# Designing an antibody Fv against a TerB family protein

The target is a TerB family tellurite resistance protein from Haloferula, possibly a single domain of it.

Target sequence: MDSSSKQDLAELLFLALYQDNHLSLEEDSMLQKALDALGWEPSEKTGPSVNKAFAAVREAHSSDEKKEAFFTERAARLKAGGHGSIALEWLGKVLASDGFEGGEAQFLLRAKRLLF

Starting Fv, with VH and VL each numbered sequentially: VH: EVQLQESGPSLVKPSQTLSLTCSVTGDSISDSENSWIRKFPGNKLEYMGYIDDDGDTNYHPSLKSRISITRDTSKNQYYLQLNSVTTEDTATYYCARWPLAYWGQGTSVTVSS VL: DIVLTQSPATLSVTPGDSVSLSCRASQSIGSNLHWYQQKSHESPRLLIKYADLLISGIPSRFSGSGSGTDFTLSINSVETEDFGMYFCQQSNQLLPTFGGGTKLEIK

Here is the predicted structure of the unmutated complex.
Amino acid sequence: MDSSSKQDLAELLFLALYQDNHLSLEEDSMLQKALDALGWEPSEKTGPSVNKAFAAVREAHSSDEKKEAFFTERAARLKAGGHGSIALEWLGKVLASDGFEGGEAQFLLRAKRLLF
Amino acid sequence: EVQLQESGPSLVKPSQTLSLTCSVTGDSISDSENSWIRKFPGNKLEYMGYIDDDGDTNYHPSLKSRISITRDTSKNQYYLQLNSVTTEDTATYYCARWPLAYWGQGTSVTVSS
Amino acid sequence: DIVLTQSPATLSVTPGDSVSLSCRASQSIGSNLHWYQQKSHESPRLLIKYADLLISGIPSRFSGSGSGTDFTLSINSVETEDFGMYFCQQSNQLLPTFGGGTKLEIK
């Protein structure tokens, strides 16, 4: 997976996890596994790349319009790159790690439609 | 709590249409992807298809020519229609919703003369 | 279609035994593999999502492992309530498929 696709998927993972501004211990652990599986180095997970992703997600949450554009743009690029299956896998694993709430199930269903 | 319940005939004659209803309580079908799955004698499961939250459908290729899944959001129900049935369609039919964690109890359907 | 091959077809054990059930995919599916239990006259019950994530409320004697094409469901110290059918299911495509099942029965 190329560098831009890794960044896109990481930002979608952060968007999914920050819907309620809360990370459980299970969610954080699964996020770290996802970043490892995507080829993020340990130094990248605590450095500017992660800070850039959080900042982008924080900006996306500033309005429903920005959030939707953020979601669809990244999903469209991941689909175009042939990464839909791996993206949905990790979004599912990350959100399933502390159970499915209504908003999490909706997020995953939306992602499934955009990624395939 | 989300609950799903299948209803419909238990006996259908060959060449007729099988029509089943899934009644859903505890959540709206407009917020979910809703599936039909069947289990044949001998315990083989087949995923038949779904209707999503937008009302769009996707069907197993082997069934595409004779299956229809529809819904009525005002009744919170969705439906299976399987045309031109044969004895090979004898199975227990389940409704389920994505991510396939919620299943109905199943309804047994026999296709016989 | 992604074909899931489960083995063995039947596994006869005594309560207290530890067992492993195999599911093999015809192509790589990452971790998009889920495990279900179905007892007689019941609907399928989800045990494990994404190869190794235990569903809340499922006893910890159940565990899953594997990725790619080879997956395993393990039951540590089988209890009498565990007898029944076990199915794997893939979600690597929009339309999932199921394995042929493994029957876990009392010896």
């Amino acid at each position: 997976m190329d560098s831009s696709s890794k960044q896109d998927l990481a930002e979608l993972l952060f968007l999914a996890l920050y819907q309620d501004n809360h990370l459980s211990l299970e969610e954080d652990s699964m996020l770290q596994k996802a970043l490892d599986a995507l080829g993020w180095e340990p130094s990248e997970k605590t450095g500017p790349s992660v800070n850039k992703a959080f900042a982008a997600v924080r900006e996306a949450h500033s309005s429903d319009e920005k959030k939707e554009a953020f979601f669809t743009e990244r999903a469209a690029r991941l689909k175009a790159g042939g990464h839909g299956s791996i993206a949905l896998e990790w979004l599912g694993k990350v959100l399933a790690s502390d159970g499915f709430e209504g908003g999490e199930a909706q997020f995953l269903l939306r992602a499934k439609r955009l990624l395939f | 709590e989300v609950q799903l319940q299948e209803s419909g005939p238990s006996l259908v004659k060959p060449s007729q249409t099988l029509s089943l209803t899934c009644s859903v309580t505890g959540d709206s079908i407009s917020d979910s992807e809703n599936s039909w799955i069947r289990k044949f004698p001998g315990n083989k499961l087949e995923y038949m298809g779904y209707i999503d939250d937008d009302g769009d459908t996707n069907y197993h290729p082997s069934l595409k020519s004779r299956i229809s899944i529809t819904r009525d959001t005002s009744k919170n129900q969705y439906y299976l229609q399987l045309n031109s049935v044969t004895t090979e369609d004898t199975a227990t039919y389940y409704c389920a919703r994505w991510p396939l964690a919620y299943w109905g109890q199943g309804t047994s359907v026999t296709v016989s003369s | 279609d992604i074909v899931l091959t489960q083995s063995p077809a039947t596994l006869s054990v005594t309560p207290g035994d530890s067992v492993s059930l195999s599911c093999r995919a015809s192509q790589s599916i990452g971790s998009n593999l889920h495990w279900y239990q179905q007892k007689s006259h019941e609907s399928p019950r989800l045990l494990i999502k994404y190869a190794d994530l235990l569903i809340s409320g499922i006893p910890s004697r159940f565990s899953g492992s594997g990725s790619g094409t080879d997956f395993t469901l393990s039951i540590n110290s089988v209890e009498t309530e565990d007898f029944g059918m076990y199915f794997c299911q893939q979600s690597n495509q929009l339309l999932p498929t199921f394995g042929g099942g493994t029957k876990l029965e009392i010896k």

Every structure and outcome here is computed, and none has been measured.

## VL CDR2 and VH CDR1

Problem: What does VL Y50T, in CDR2, do to the starting design?

Solution: It underperforms in silico. VL Tyr50 lies against target Gly92 and Lys93, while threonine reaches only Lys93, and VL Ser31 loses its hydrogen bond to that lysine. Glycine leaves room on the helix that threonine is probably too short to fill.

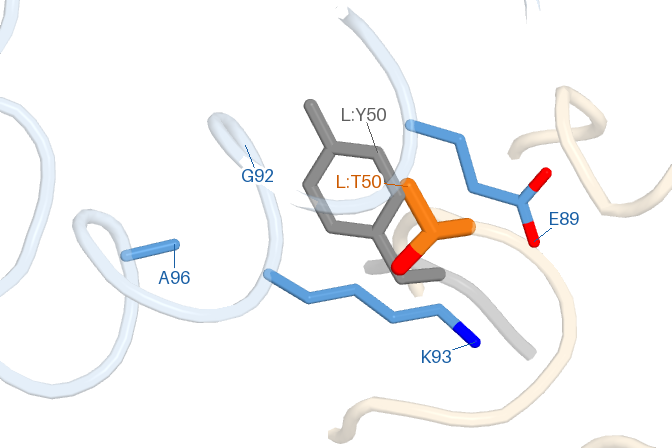
VL Y50T near target Glu89, Gly92, Lys93 and Ala96, with the old side chain gray, the new one orange and target residues blue. Dashes in these pictures mark polar contacts in a single prediction; some don't hold up in repeat predictions, and the text doesn't count them.

Problem: How does the CDR1 charge reversal VH E33R fare?

Solution: The prediction is about level, so the start remains the working design. VH Glu33 packs against target Leu109 and forms a salt bridge with Lys112. Arginine only grazes target Pro42 in a different pose, so the tie does not show that the original site accepts it.

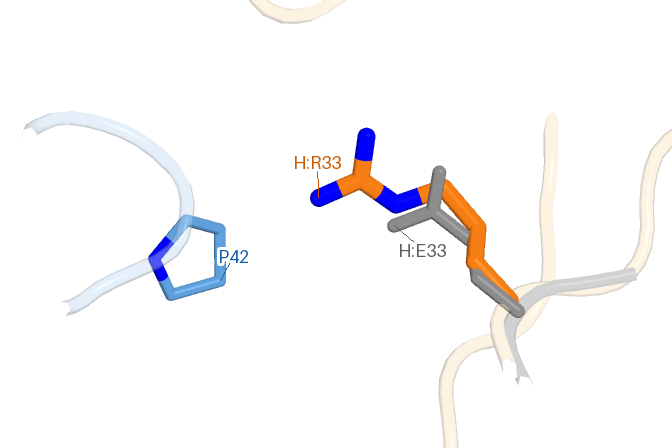
VH E33R near target Pro42, with the old binder laid onto the new pose.

## The CDR1 loops and their neighbors

Problem: What follows from VH S32P + VH D54R + VL G30D?

Solution: The variant falls far behind, with no reliable pose predicted. VH Asp54, in CDR2, had paired with target Arg113, and VL Gly30 sat by target Glu89. Both replacements could bring like charges together, and proline may distort its loop, but the effects cannot be separated.

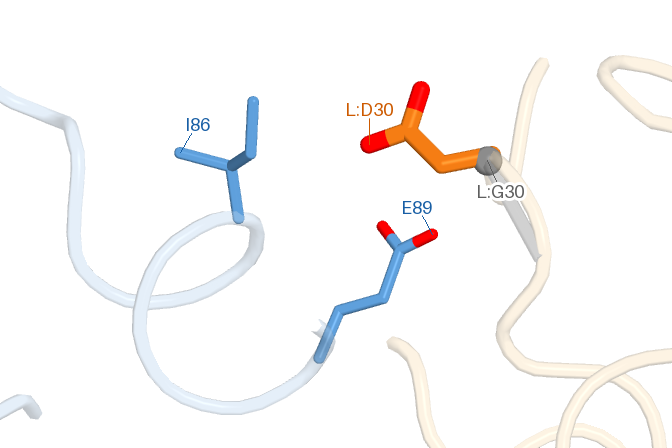
VL G30D near target Ile86 and Glu89, with the variant laid onto the earlier pose.

Problem: What about VL N32Y alone, in CDR1?

Solution: It is expected to hurt badly. VL Asn32 rests against target Glu89, and with tyrosine no convincing complex emerges. The ring may be too large for this spot.

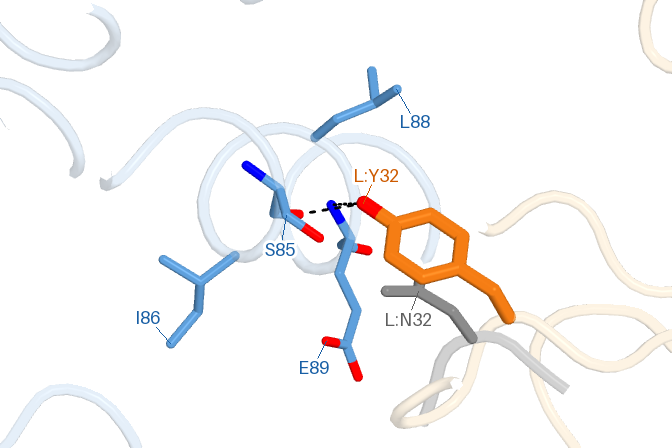
VL N32Y with target Ser85, Ile86, Leu88 and Glu89.

Problem: How does VH E33K + VL L53G + VL L94F compare?

Solution: It underperforms severely in silico and finds no dependable pose. Lysine replaces the acid that paired with target Lys112, glycine removes the side chain covering target Met30 and Lys93, and phenylalanine adds bulk by target Lys112 and Phe116. Any of these could contribute.

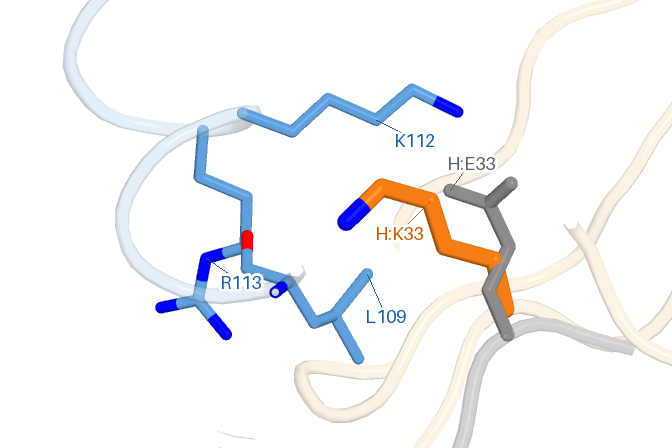
VH E33K near target Leu109, Lys112 and Arg113, with the variant laid onto the earlier pose.

Problem: What comes of VH D31E + VH D52N + VL S31Q?

Solution: Predicted binding hardly changes. Both VH positions stay in marginal contact. VL Gln31 keeps serine's backbone hydrogen bond to target Glu89 and its bond to Lys93, though not the side-chain bond to Glu89. The similar polar chemistry may explain the tie.

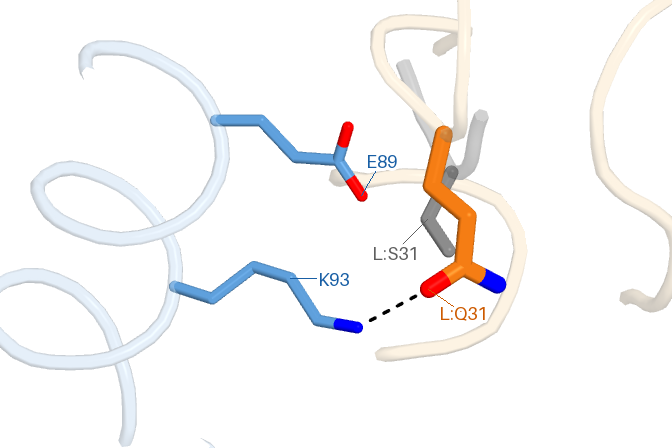
VL S31Q with target Glu89 and Lys93.

Problem: Where does VH S32D + VL G30L + VL Y50L land?

Solution: It draws level in the prediction and is not kept. VL Leu50 covers target Gly92 and Lys93 as tyrosine did, suggesting that a ring is optional. VL Leu30 adds packing on target Ser85, Ile86 and Glu89, but VH Asp53 loses its contact with Leu109, and VH Asp32 stays peripheral.

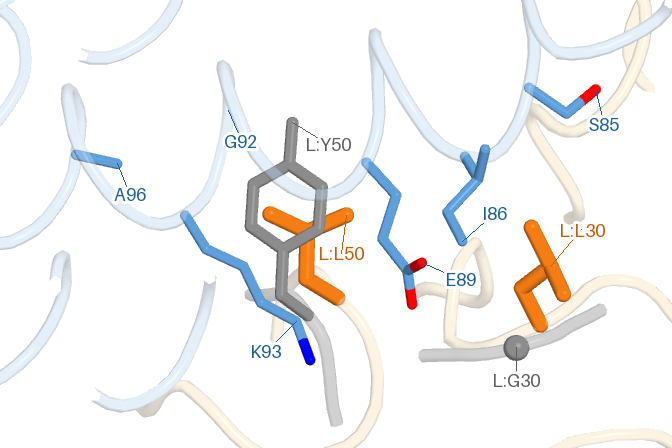
VL Y50L and VL G30L with target Ser85, Ile86, Glu89, Gly92, Lys93 and Ala96.

## The CDR3 loops and VL position 50

Problem: What is the effect of VH W98F + VL Y50E + VL L94Y?

Solution: The combination is expected to reduce affinity sharply. VH Phe98, in CDR3, keeps target Leu108 and Leu109 and adds Lys112, while VL Tyr94 loses target Phe116. VL Glu50 still covers target Gly92 and Lys93 but also meets Glu89, perhaps unfavorably. With new contacts forming elsewhere too, the size of the drop is not well explained.

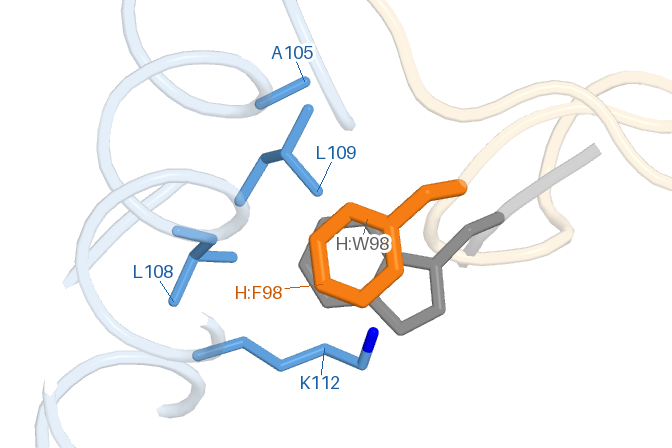
VH W98F with target Ala105, Leu108, Leu109 and Lys112.

Problem: And VL Y50R by itself?

Solution: It comes out far behind in the prediction, without a credible pose. Arginine would put a positive charge where tyrosine lay against target Lys93, so repulsion is a plausible cause.

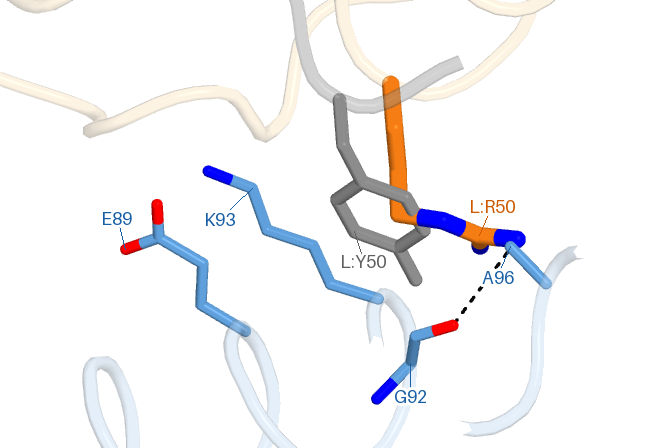
VL Y50R with target Glu89, Gly92, Lys93 and Ala96.

## The edges of the interface

Problem: What does VH D31M do in CDR1?

Solution: It outperforms the start in silico and becomes the working design. Aspartate only brushed target Gln106 and Leu109, whereas methionine packs against Gln106 and hydrogen-bonds to it through the backbone. VH Ala101 also gains contact with target Phe100. A long, uncharged side chain probably lies better along the glutamine.

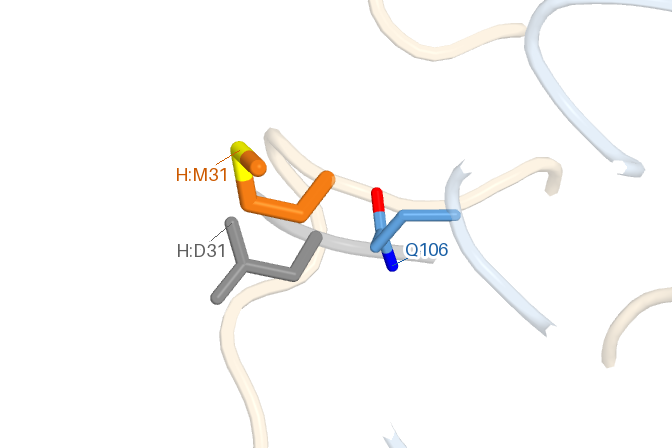
VH D31M with target Gln106.

Problem: On this new background, how does VH M31N + VH S32R + VL N32Y fare?

Solution: It is expected to hurt greatly. The pose changes, and VH Asn31 has no stable partner. VH Arg32 bonds to target Ser29 but sits near the like-charged Lys33, while VL Tyr32 moves to target Lys45, Thr46, Val50 and Asn51. New contacts need not make up for losing the original site.

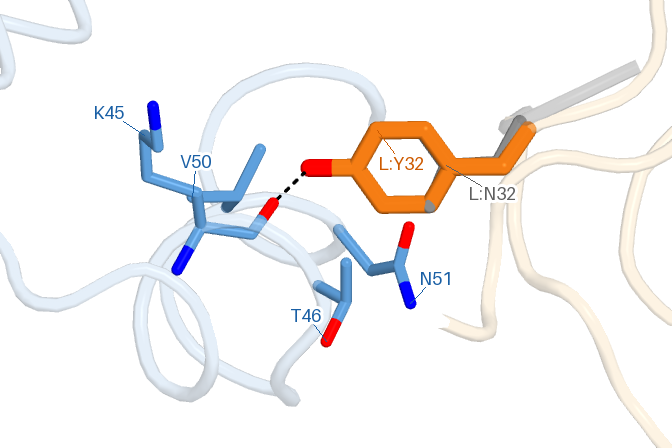
VL N32Y near target Lys45, Thr46, Val50 and Asn51, with the old binder laid onto the new pose.

Problem: What results from VH Y50F + VL G30E + VL K49H?

Solution: The design comes out behind in the prediction. VL Lys49, a framework residue, had bonded to the backbone of target Ala96 and packed against Phe100; histidine scarcely reaches either. VL Glu30 gains target Ile86 but approaches the like-charged Glu89, and VH position 50 stays marginal. Either VL replacement could be responsible.

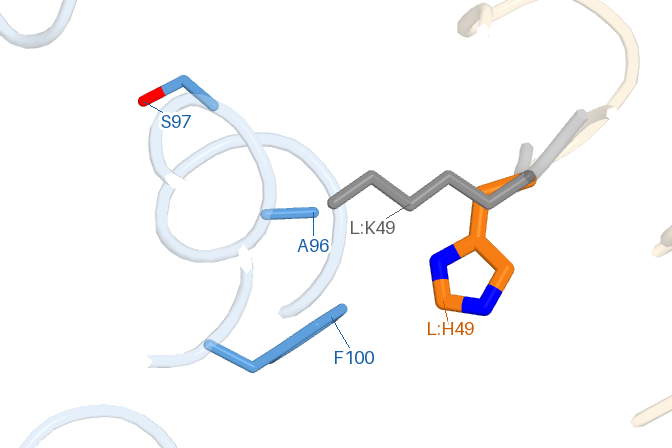
VL K49H with target Ala96, Ser97 and Phe100.

Problem: How does VL N32I compare with the working design?

Solution: It underperforms by a wide margin in silico. Asparagine's contact with target Glu89 gives way to no trustworthy pose at all. Together with the tyrosine result, this suggests that bulky or greasy side chains fit poorly here.

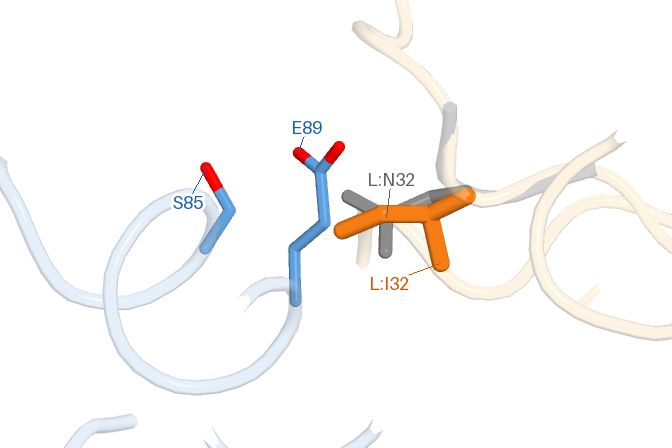
VL N32I near target Ser85 and Glu89, with the variant laid onto the earlier pose.

## VH CDR3 and the VL contacts

Problem: What does VH W98F do alone?

Solution: It makes little difference in silico, so tryptophan stays. Either ring packs against target Leu108, Leu109 and Lys112, a largely nonpolar surface. VL Leu94 gains a backbone hydrogen bond to Lys112, while VH Met31 loses its bond to target Gln106.

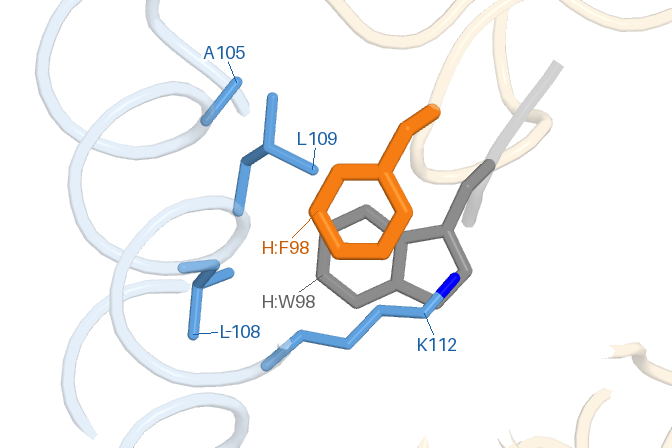
VH W98F with target Ala105, Leu108, Leu109 and Lys112.

Problem: What happens with VH S32V + VL S31R + VL K49T?

Solution: Affinity is expected to fall. VL Arg31 gives up serine's hydrogen bonds to target Glu89 and Lys93 and brings positive charge near that lysine. VL Thr49 loses the hold on target Ala96 and Phe100, and VH Val32 adds little. These losses apparently outweigh a new salt bridge from VL Asp52 to Lys93.

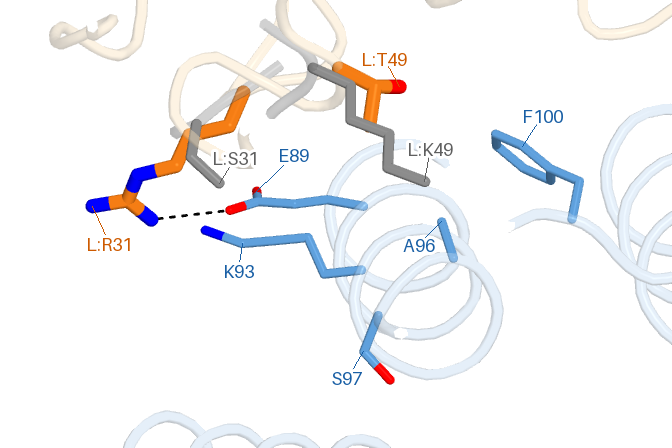
VL S31R and VL K49T with target Glu89, Lys93, Ala96, Ser97 and Phe100.

Problem: How does VH W98F + VL N32S + VL L94E fare?

Solution: It comes out ahead in the prediction and becomes the working design. VH Phe98 preserves tryptophan's packing, and VL Ser32 eases away from target Glu89. VL Glu94 trades packing on target Lys112 and Phe116 for a backbone hydrogen bond to Lys112, whose charge may also suit it. VL Tyr50 gains target Ala96, and VL Asn92 bonds to target Ser85. Since VH W98F alone was neutral, the gain probably involves the VL replacements, though neither is isolated.

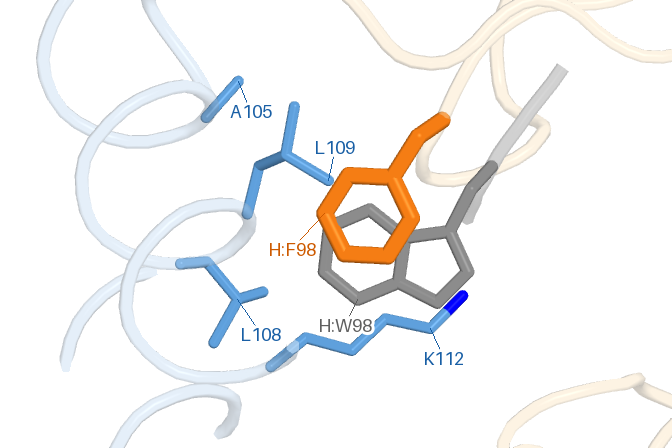
VH W98F with target Ala105, Leu108, Leu109 and Lys112.

## The whole interface

The best design carries VH D31M + VH W98F + VL N32S + VL L94E. It outperforms the start in silico, with a moderately confident predicted interface.

Final sequence: VH: EVQLQESGPSLVKPSQTLSLTCSVTGDSISMSENSWIRKFPGNKLEYMGYIDDDGDTNYHPSLKSRISITRDTSKNQYYLQLNSVTTEDTATYYCARFPLAYWGQGTSVTVSS VL: DIVLTQSPATLSVTPGDSVSLSCRASQSIGSSLHWYQQKSHESPRLLIKYADLLISGIPSRFSGSGSGTDFTLSINSVETEDFGMYFCQQSNQELPTFGGGTKLEIK

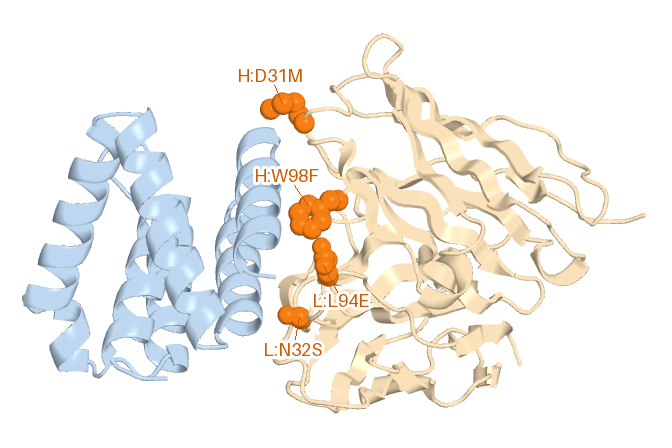
The final complex, target pale blue and binder pale orange, with side chains that differ from the start as orange spheres.

On the target helix spanning Gln106 to Arg113, the predictions favor methionine at VH 31 and an aromatic ring at VH 98. Acids meet its basic residues: VH Glu33 pairs with target Lys112, and VH Asp52, Asp53 and Asp54 with Arg113, although their individual importance is unsettled.

Along target Ser85 to Ala96, they favor an uncharged hydrogen-bonding residue at VL 31, a small polar one at VL 32, and tyrosine or perhaps leucine at VL 50, with VL Leu53 packing nearby. VL Lys49 and VL Glu94 look worth keeping, on evidence from combined replacements only.

The predictions argue against tyrosine or isoleucine at VL 32 and threonine or arginine at VL 50. More tentatively, they disfavor acids beside target Glu89 and added positive charge beside target Lys93.